Biochemist: The target is KaiB, the circadian clock oscillator protein of cyanobacteria, and the binder is a 78-residue helical minibinder. Here are the two sequences we start from.
Target, KaiB: MSPRKTYILKLYVAGNTPNSVRALKTLKNILEVEFQGVYALKVIDVLKNPQLAEEDKILATPTLAKVLPLPVRRIIGDLSDREKVLIGLDLLYGELQDSDDF
Starting binder: MTAREYIAEMLRRAEEEGDEEIAAIARNARREIERFEREGGDVDRETRRFLESELRDARKAGLEGAEEFWRELLRLLQ

The predicted pose of the binder on its target:
């Protein structure tokens, strides 16, 4: 049985726009329900750190990047759809079933 | 210092400093090593494979703090 991996996530926002606030709320809900402390989320405000957004080639906000586990994935745009976020993080179905068995 | 003592110390420091990345990694390391021990088999081999995989991924992702954590933990098993 494969070891469970820790998820390292970055959420790029541009200040406190309604989209950014909604994305963060949705993401926190997903992570607290699904992972119970086996993740890290770093929120990066591109208005305060524009060089980081350029280095990471962030073209729009909000953007959610899954840095670990590999491969790196990015979900751009409206992150309010829970299923879209779960699919984008490779968490749909298989991860939910595995999280409750051990 | 043992691997288990290193994990506990790094978790304690990460929680005090608010380093969510290291805290999450340390909690996972503790959980998975305990699982290997419960499941039996070749615990040493399973642990090394796990640590090597985590070190490789942290290195590829450019996560320097995570890389140092996994590298030191792997060193302590030798």
């Amino acid at each position: 049985m494969s070891p469970r991996k820790t998820y390292i996530l970055k959420l790029y926002v541009a200040g406190n726009t309604p989209n950014s606030v909604r994305a963060l709320k949705t993401l926190k809900n997903i992570l607290e329900v699904e992972f119970q402390g086996v993740y890290a989320l770093k929120v990066i405000d591109v208005l305060k750190n524009p060089q980081l957004a350029e280095e990471d080639k962030i073209l729009a906000t909000p953007t959610l990047a899954k840095v670990l586990p590999l491969p790196v994935r990015r979900i751009i745009g409206d992150l309010s759809d829970r299923e879209k976020v779960l699919i984008g993080l490779d968490l749909l179905y298989g991860e939910l079933q595995d999280s409750d068995d051990f | 210092m043992t691997a288990r003592e290193y994990i506990a110390e790094m978790l304690r420091r990460a929680e005090e400093e608010g380093d969510e990345e290291i805290a999450a990694i340390a909690r996972n390391a503790r959980r998975e090593i305990e699982r290997f021990e419960r499941e039996g088999g070749d615990v040493d081999r399973e642990t090394r494979r796990f640590l090597e995989s985590e070190l490789r991924d942290a290195r590829k992702a450019g996560l320097e703090g995570a890389e140092e954590f996994w590298r030191e933990l792997l060193r302590l098993l030798q």
Which part of KaiB matters here?

Structural biologist: One face made of loops and strand edges. Its loop residues are M1, S2, P3, R4, K5 and T6, then G37, V38 and Y39, then P69 and L70. The strands add I8, A40, L41, V67 and L68, and F35 comes from a helix. So the surface is largely greasy, with two positive charges, R4 and K5, and exposed backbone in the loops. Everything we discuss, structures and effects alike, is computed: the complexes are predicted and judged at their interfaces, and nothing has been measured. The starting binder has no placement on KaiB that the prediction is sure of, so its contacts can't be read yet.

Biochemist: Take that starting binder as the template. Is predicted binding higher or lower after E to D at position 32, in helix 2?

Structural biologist: Lower, so the template stays as it is. Aspartate keeps the negative charge of glutamate on a shorter side chain. Neither version has a trustworthy placement, though, so no contact can be named as the cause.

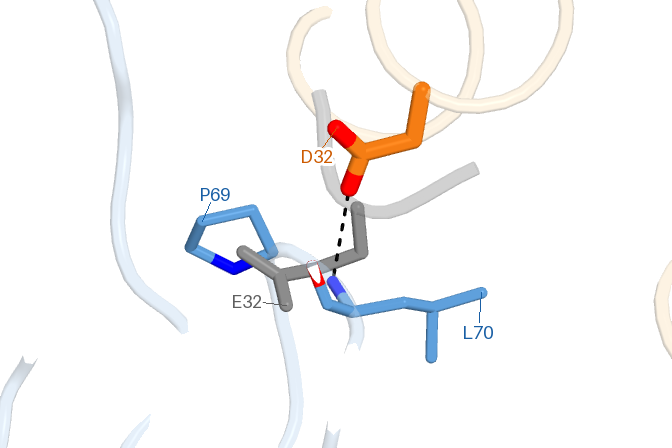
Close-up of E to D at position 32, with the old binder laid onto the new pose, the old side chain gray, the new one orange, and target residues P69 and L70 blue. Throughout, dashed lines are the polar contacts of just the one model drawn; the text follows the consensus of the predictions, so the two can differ.

Biochemist: Further along helix 2, rate F to M at position 36: does it help, hurt, or do neither?

Structural biologist: Neutral, by prediction, and the template is unchanged. The mutation swaps an aromatic ring for a flexible, still greasy chain. With both complexes poorly defined, the model doesn't show whether either side chain meets KaiB.

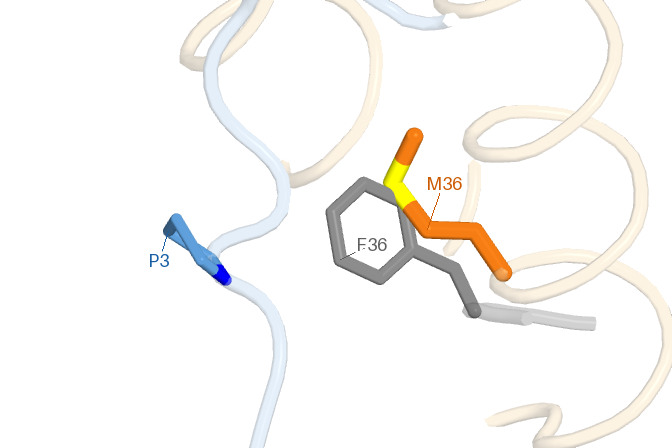
Close-up of F to M at position 36, with the old side chain gray, the new one orange and target residue P3 blue.

Biochemist: Now a double mutant in helix 2: I to V at position 25 with E to A at position 39. Would it be preferred over the template for engaging KaiB?

Structural biologist: No; neither is predicted to bind better, and the template carries on. Valine is a slightly smaller greasy residue than isoleucine, while alanine removes a charge at 39. The pair comes out level, but that can't tell us what each mutation does alone, and there is no reliable interface to consult.

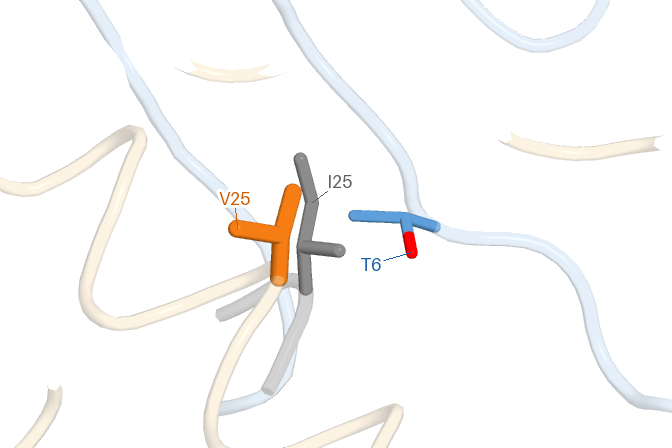
Close-up of I to V at position 25, with the old side chain gray, the new one orange and target residue T6 blue.

Biochemist: Is E to R at position 21, also in helix 2, bad news for binding?

Structural biologist: Yes, predicted binding suffers, and the template stays. The mutation turns a negative side chain into a positive one. On a target face carrying R4 and K5, an added positive charge could be unwelcome, but that is only an inference: neither complex is settled enough to show what position 21 touches.

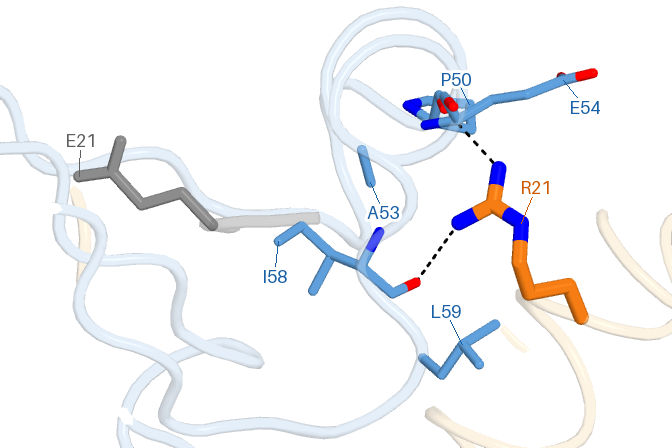
Close-up of E to R at position 21, with the old binder laid onto the new pose, the old side chain gray, the new one orange, and target residues P50, A53, E54, I58 and L59 blue.

Biochemist: Same position, different residue: E to Y at 21, together with D to E at position 57 in helix 3. Your best estimate: does the pair strengthen, weaken or preserve binding?

Structural biologist: It weakens it, by this estimate, so the template holds. Tyrosine replaces a charge with a large aromatic ring, while glutamate at 57 only lengthens an acidic side chain. Either could be responsible, or both, and without a dependable placement the contacts can't separate them.

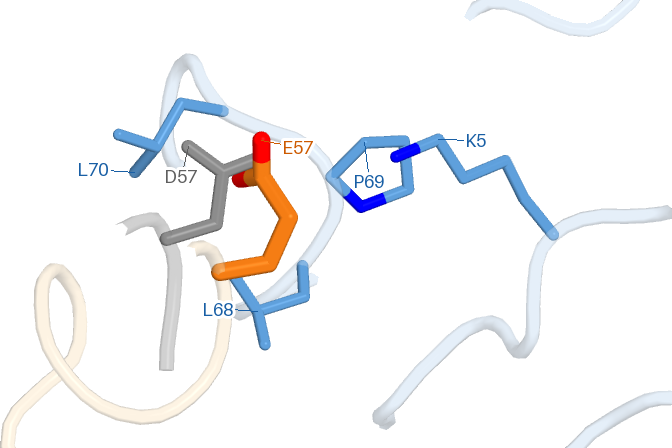
Close-up of D to E at position 57, with the old side chain gray, the new one orange and target residues K5, L68, P69 and L70 blue.

Biochemist: Next, I to A at position 25 in helix 2, combined with E to N at position 54 in helix 3. Is predicted binding higher or lower?

Structural biologist: Lower, and the template is kept. Alanine trims away most of a greasy side chain, and asparagine gives up a negative charge. The two arrive together, so neither can be blamed, and again the modelled complexes are too uncertain to explain the drop.

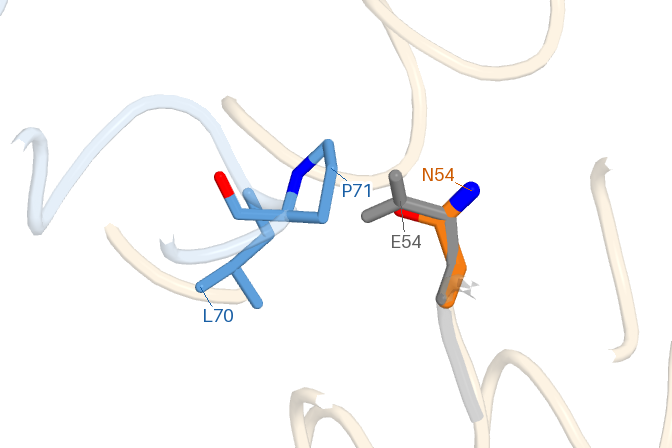
Close-up of E to N at position 54, with the old binder laid onto the new pose, the old side chain gray, the new one orange, and target residues L70 and P71 blue.

Biochemist: Rate A to L at position 61, near the end of helix 3: helps, hurts, or neutral?

Structural biologist: It hurts, according to the prediction, and the template remains. Leucine is greasy like alanine but much bulkier, so crowding is possible. That is a guess from size alone, as the interface is still undefined on both sides of the comparison.

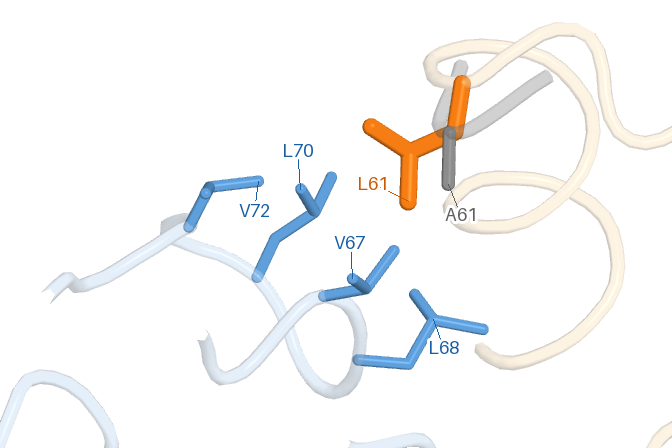
Close-up of A to L at position 61, with the old side chain gray, the new one orange and target residues V67, L68, L70 and V72 blue.

Biochemist: Here is I to A at position 25 again, this time with T to I at position 47 in helix 3. Would this mutant be preferred over the template?

Structural biologist: Yes, it is predicted to bind far better, and it becomes the new template with both mutations. The complex now has a placement clear enough to read. Yet the mutated residues themselves do little there: A25 just grazes the target's T6, and I47 has no lasting contact with KaiB. So the contacts don't explain the gain, and it belongs to the pair. The other pairing of I to A at 25, with E to N at 54, came out worse.

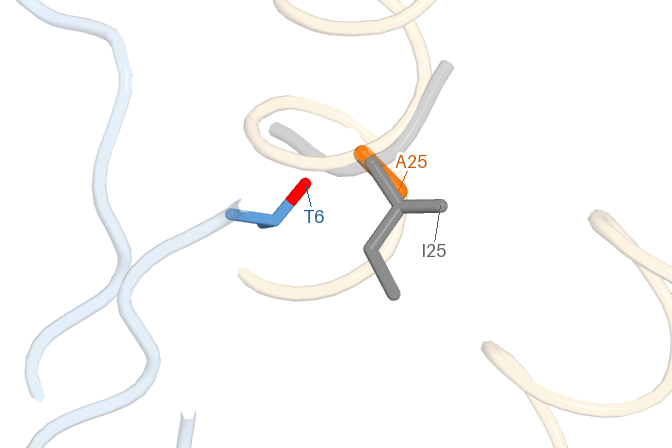
Close-up of I to A at position 25, with the old side chain gray, the new one orange and target residue T6 blue.

Biochemist: On this new template, is E to D at position 32 bad news for binding?

Structural biologist: Yes, predicted binding falls sharply, and the template stays. Now we can see what E32 does: it lies against the target's P3 and R4, and its side chain hydrogen-bonds to the backbone of R4. In the D32 mutant the whole placement becomes unreliable, so those contacts can't be counted on. The likely reason is length, since aspartate has the same charge but less reach.

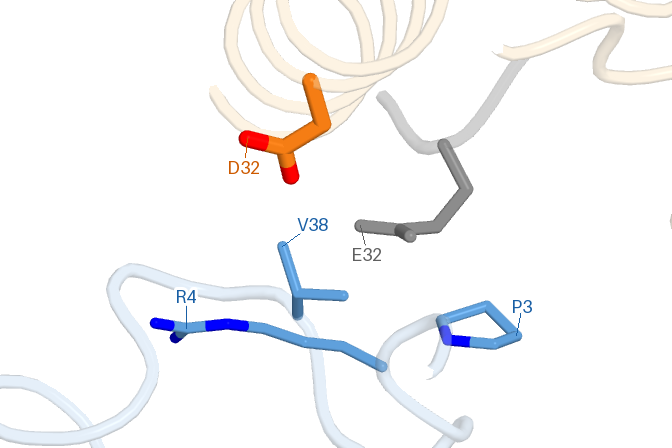
Close-up of E to D at position 32, with the variant laid onto the earlier design's pose, the old side chain gray, the new one orange, and target residues P3, R4 and V38 blue.

Biochemist: Staying in helix 2, take E to L at position 20 with R to V at position 31. Does the pair strengthen, weaken or preserve binding?

Structural biologist: It weakens it, by this estimate, and the template is retained. Position 20 looks much the same, with E20 and then L20 resting on the target's A40. At 31 more changes: the arginine covers V38, despite sitting near the like-charged R4, whereas V31 has no stable contact. Valine is probably too short to replace that coverage, though the double mutant can't prove which mutation costs binding.

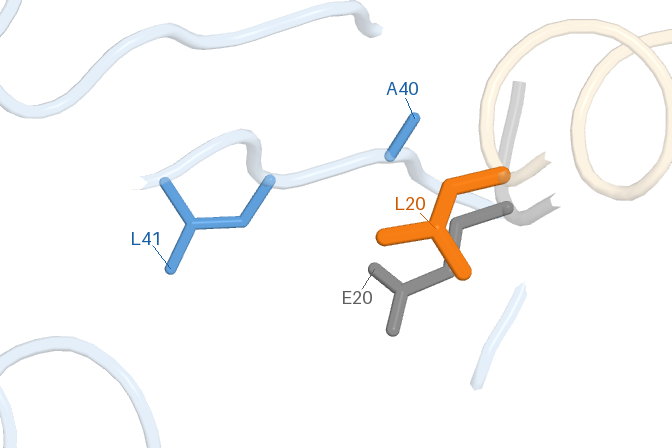
Close-up of E to L at position 20, with the old side chain gray, the new one orange and target residues A40 and L41 blue.

Biochemist: Another helix 2 pair: E to I at position 32 and R to H at position 35. Is predicted binding higher or lower?

Structural biologist: Far lower, so the template doesn't change. Before the mutations, E32 has its contacts with P3 and R4, including the hydrogen bond to the R4 backbone, and R35 lies against the target's M1. Afterwards there is no placement to rely on. Isoleucine's side chain can't hydrogen-bond, which plausibly contributes, but the share due to histidine at 35 is unknown.

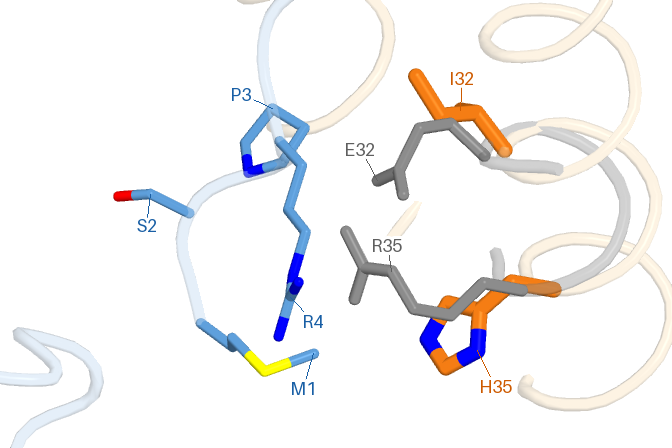
Close-up of R to H at position 35 and E to I at position 32, with the variant laid onto the earlier design's pose, the old side chains gray, the new ones orange, and target residues M1, S2, P3 and R4 blue.

Biochemist: Rate F to M at position 36 on the present template: helps, hurts, or neutral?

Structural biologist: It helps, by prediction, and M36 is carried forward in the new template. The contacts would not have told you so. F36 sits against the target's P3, while M36 has no steady partner. Elsewhere, R35 leaves M1, the backbone of S53 loses a hydrogen bond to K5, and E54 loses its salt bridge with K5. The gain is therefore unexplained. The same mutation made no difference in the starting binder, so its effect seems to depend on the surrounding design.

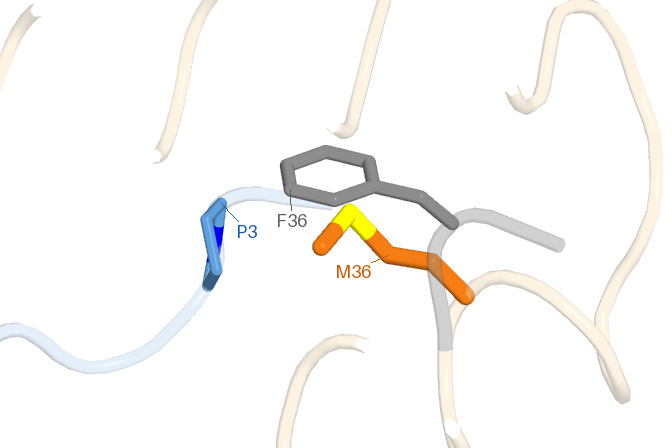
Close-up of F to M at position 36, with the old side chain gray, the new one orange and target residue P3 blue.

Biochemist: Would E to H at position 20 be preferred over this template?

Structural biologist: No; neither is predicted to bind better, and the template stands. Both E20 and H20 make only marginal contact with the target's A40. A side chain at the fringe of the interface probably has little to lose, even when its charge goes.

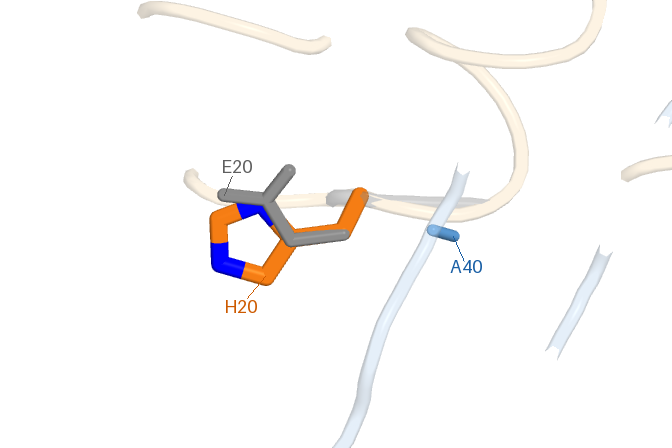
Close-up of E to H at position 20, with the old side chain gray, the new one orange and target residue A40 blue.

Biochemist: And N to S at position 28, in the middle of helix 2: bad news for binding?

Structural biologist: Yes, very bad news in the model, and the template is kept. N28 does several jobs. Its side chain hydrogen-bonds to the backbone of the target's R4 and also to T6, and it lies against T6 and V38. With S28 the placement is no longer dependable. Serine is polar too, but smaller, so it probably can't span the same set of partners.

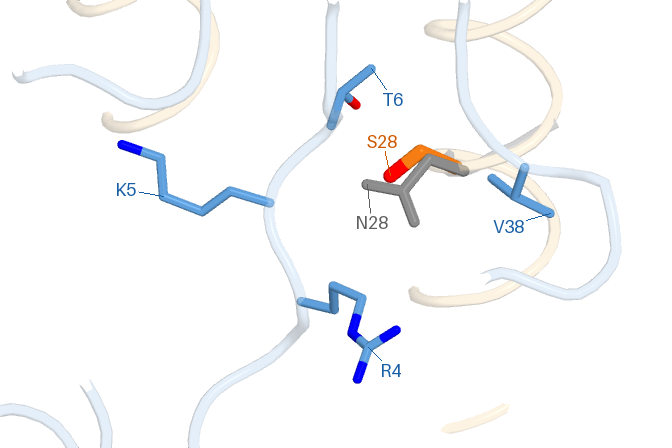
Close-up of N to S at position 28, with the variant laid onto the earlier design's pose, the old side chain gray, the new one orange, and target residues R4, K5, T6 and V38 blue.

Biochemist: Across in helix 3, does E to N at position 54 strengthen, weaken or preserve binding?

Structural biologist: It weakens it greatly, by this estimate, and the template survives. E54 rests against the target's K5 and hydrogen-bonds to T6, including its backbone. The N54 mutant has no convincing placement. Asparagine can still hydrogen-bond, but it is shorter and uncharged, a poorer match beside a lysine. Here the mutation stands alone, so the predicted loss is its own.

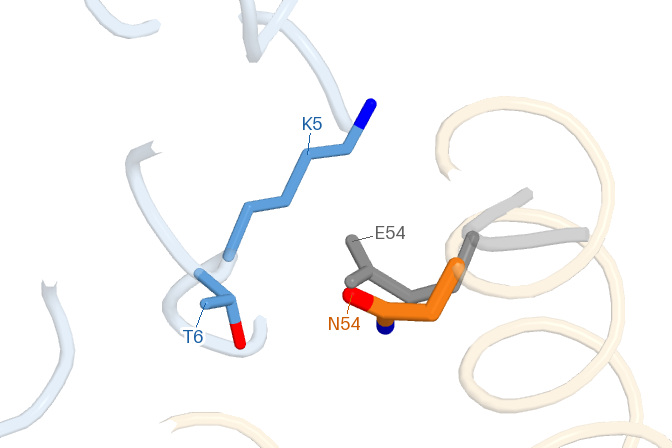
Close-up of E to N at position 54, with the old side chain gray, the new one orange and target residues K5 and T6 blue.

Biochemist: Is predicted binding higher or lower after G to E at position 65, in helix 4?

Structural biologist: Neither; it is essentially the same, and the template stays. G65 has no lasting contact with KaiB, and E65 gains none. That fits a position facing away from the interface, where even a new charge matters little.

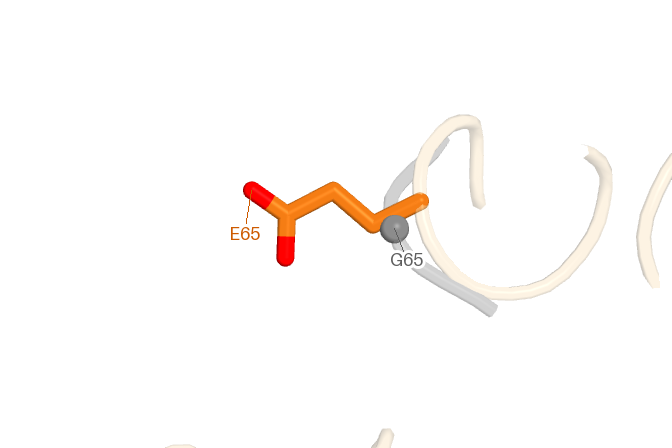
Close-up of G to E at position 65, with the old side chain gray, the new one orange and no target residue close enough to be drawn.

Biochemist: One residue along, rate A to L at position 66: helps, hurts, or neutral?

Structural biologist: It helps, by prediction, and L66 joins the template. A66 has no steady contact, whereas L66 rests on the target's I8. There is a cost, as A61 no longer touches L68. A larger greasy side chain meeting a greasy strand residue is the likely source of the gain.

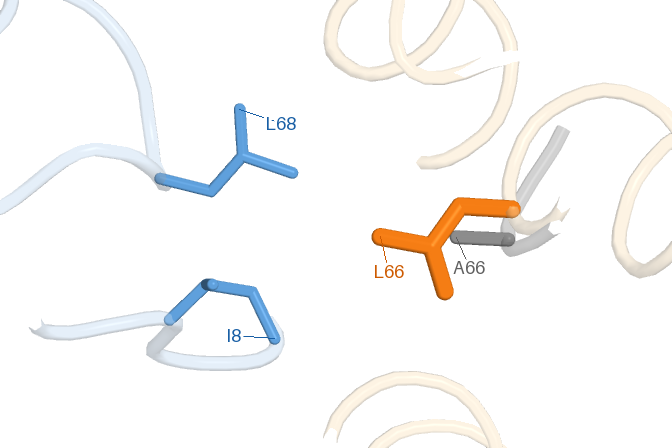
Close-up of A to L at position 66, with the old side chain gray, the new one orange and target residues I8 and L68 blue.

Biochemist: So which design is the overall best, and how does it compare with the start?

Structural biologist: This last mutant is. It carries A25, M36, I47 and L66, and is predicted to bind far better than the starting binder, through an interface the model is now confident about.
Final binder: MTAREYIAEMLRRAEEEGDEEIAAAARNARREIERMEREGGDVDREIRRFLESELRDARKAGLEGLEEFWRELLRLLQ

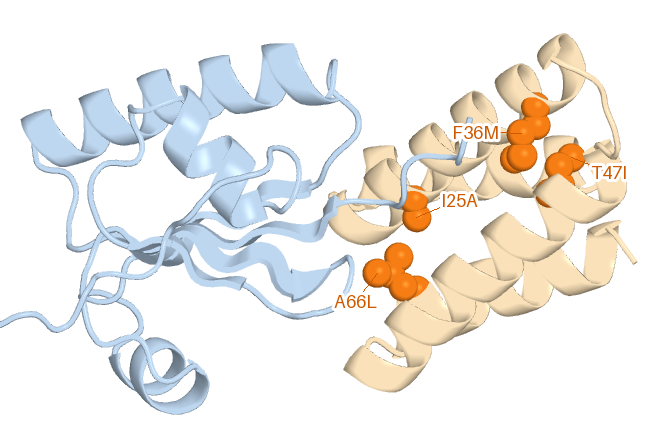
The whole final complex, with the target pale blue, the binder pale orange, and the side chains that differ from the start shown as orange spheres.

Biochemist: What does this face of KaiB want from a binder?

Structural biologist: The predictions favor polar side chains of the right length opposite the R4 to T6 loop. Keep asparagine at 28, which serves R4, T6 and V38; serine is too costly. Keep glutamate at 32, against P3 and R4; aspartate loses on both templates, and isoleucine loses in a pair. Keep glutamate at 54 for K5 and T6; asparagine loses alone as well as in a pair. D57 also looks valuable, with a salt bridge to K5 and a hydrogen bond to the L70 backbone, but it was changed only once, alongside another mutation.

Biochemist: And the greasy parts?

Structural biologist: They favor matching greasy contacts: L66 on I8, L63 on L68, F50 on P3, and A24 on Y39 and A40. Of these, only position 66 was tested. Size still needs care, since leucine at 61 hurts in the starting binder. Arginine at 31 seems worth keeping, as it covers V38 and hydrogen-bonds to the F35 backbone, though its replacement by valine was tested only in a pair. Glutamate at 21, which lies against I8, is also the safer choice: arginine loses there, and so does tyrosine in a pair.

Biochemist: Where is there freedom, and what should be avoided?

Structural biologist: Position 20 accepts histidine and position 65 accepts glutamate at no predicted cost. Avoid shortening the polar side chains that hold the loop, or stripping their charge beside K5. And keep some humility: the gains from M36 and from the A25 and I47 pair aren't explained by their contacts, and whether any of these designs really binds KaiB is unknown.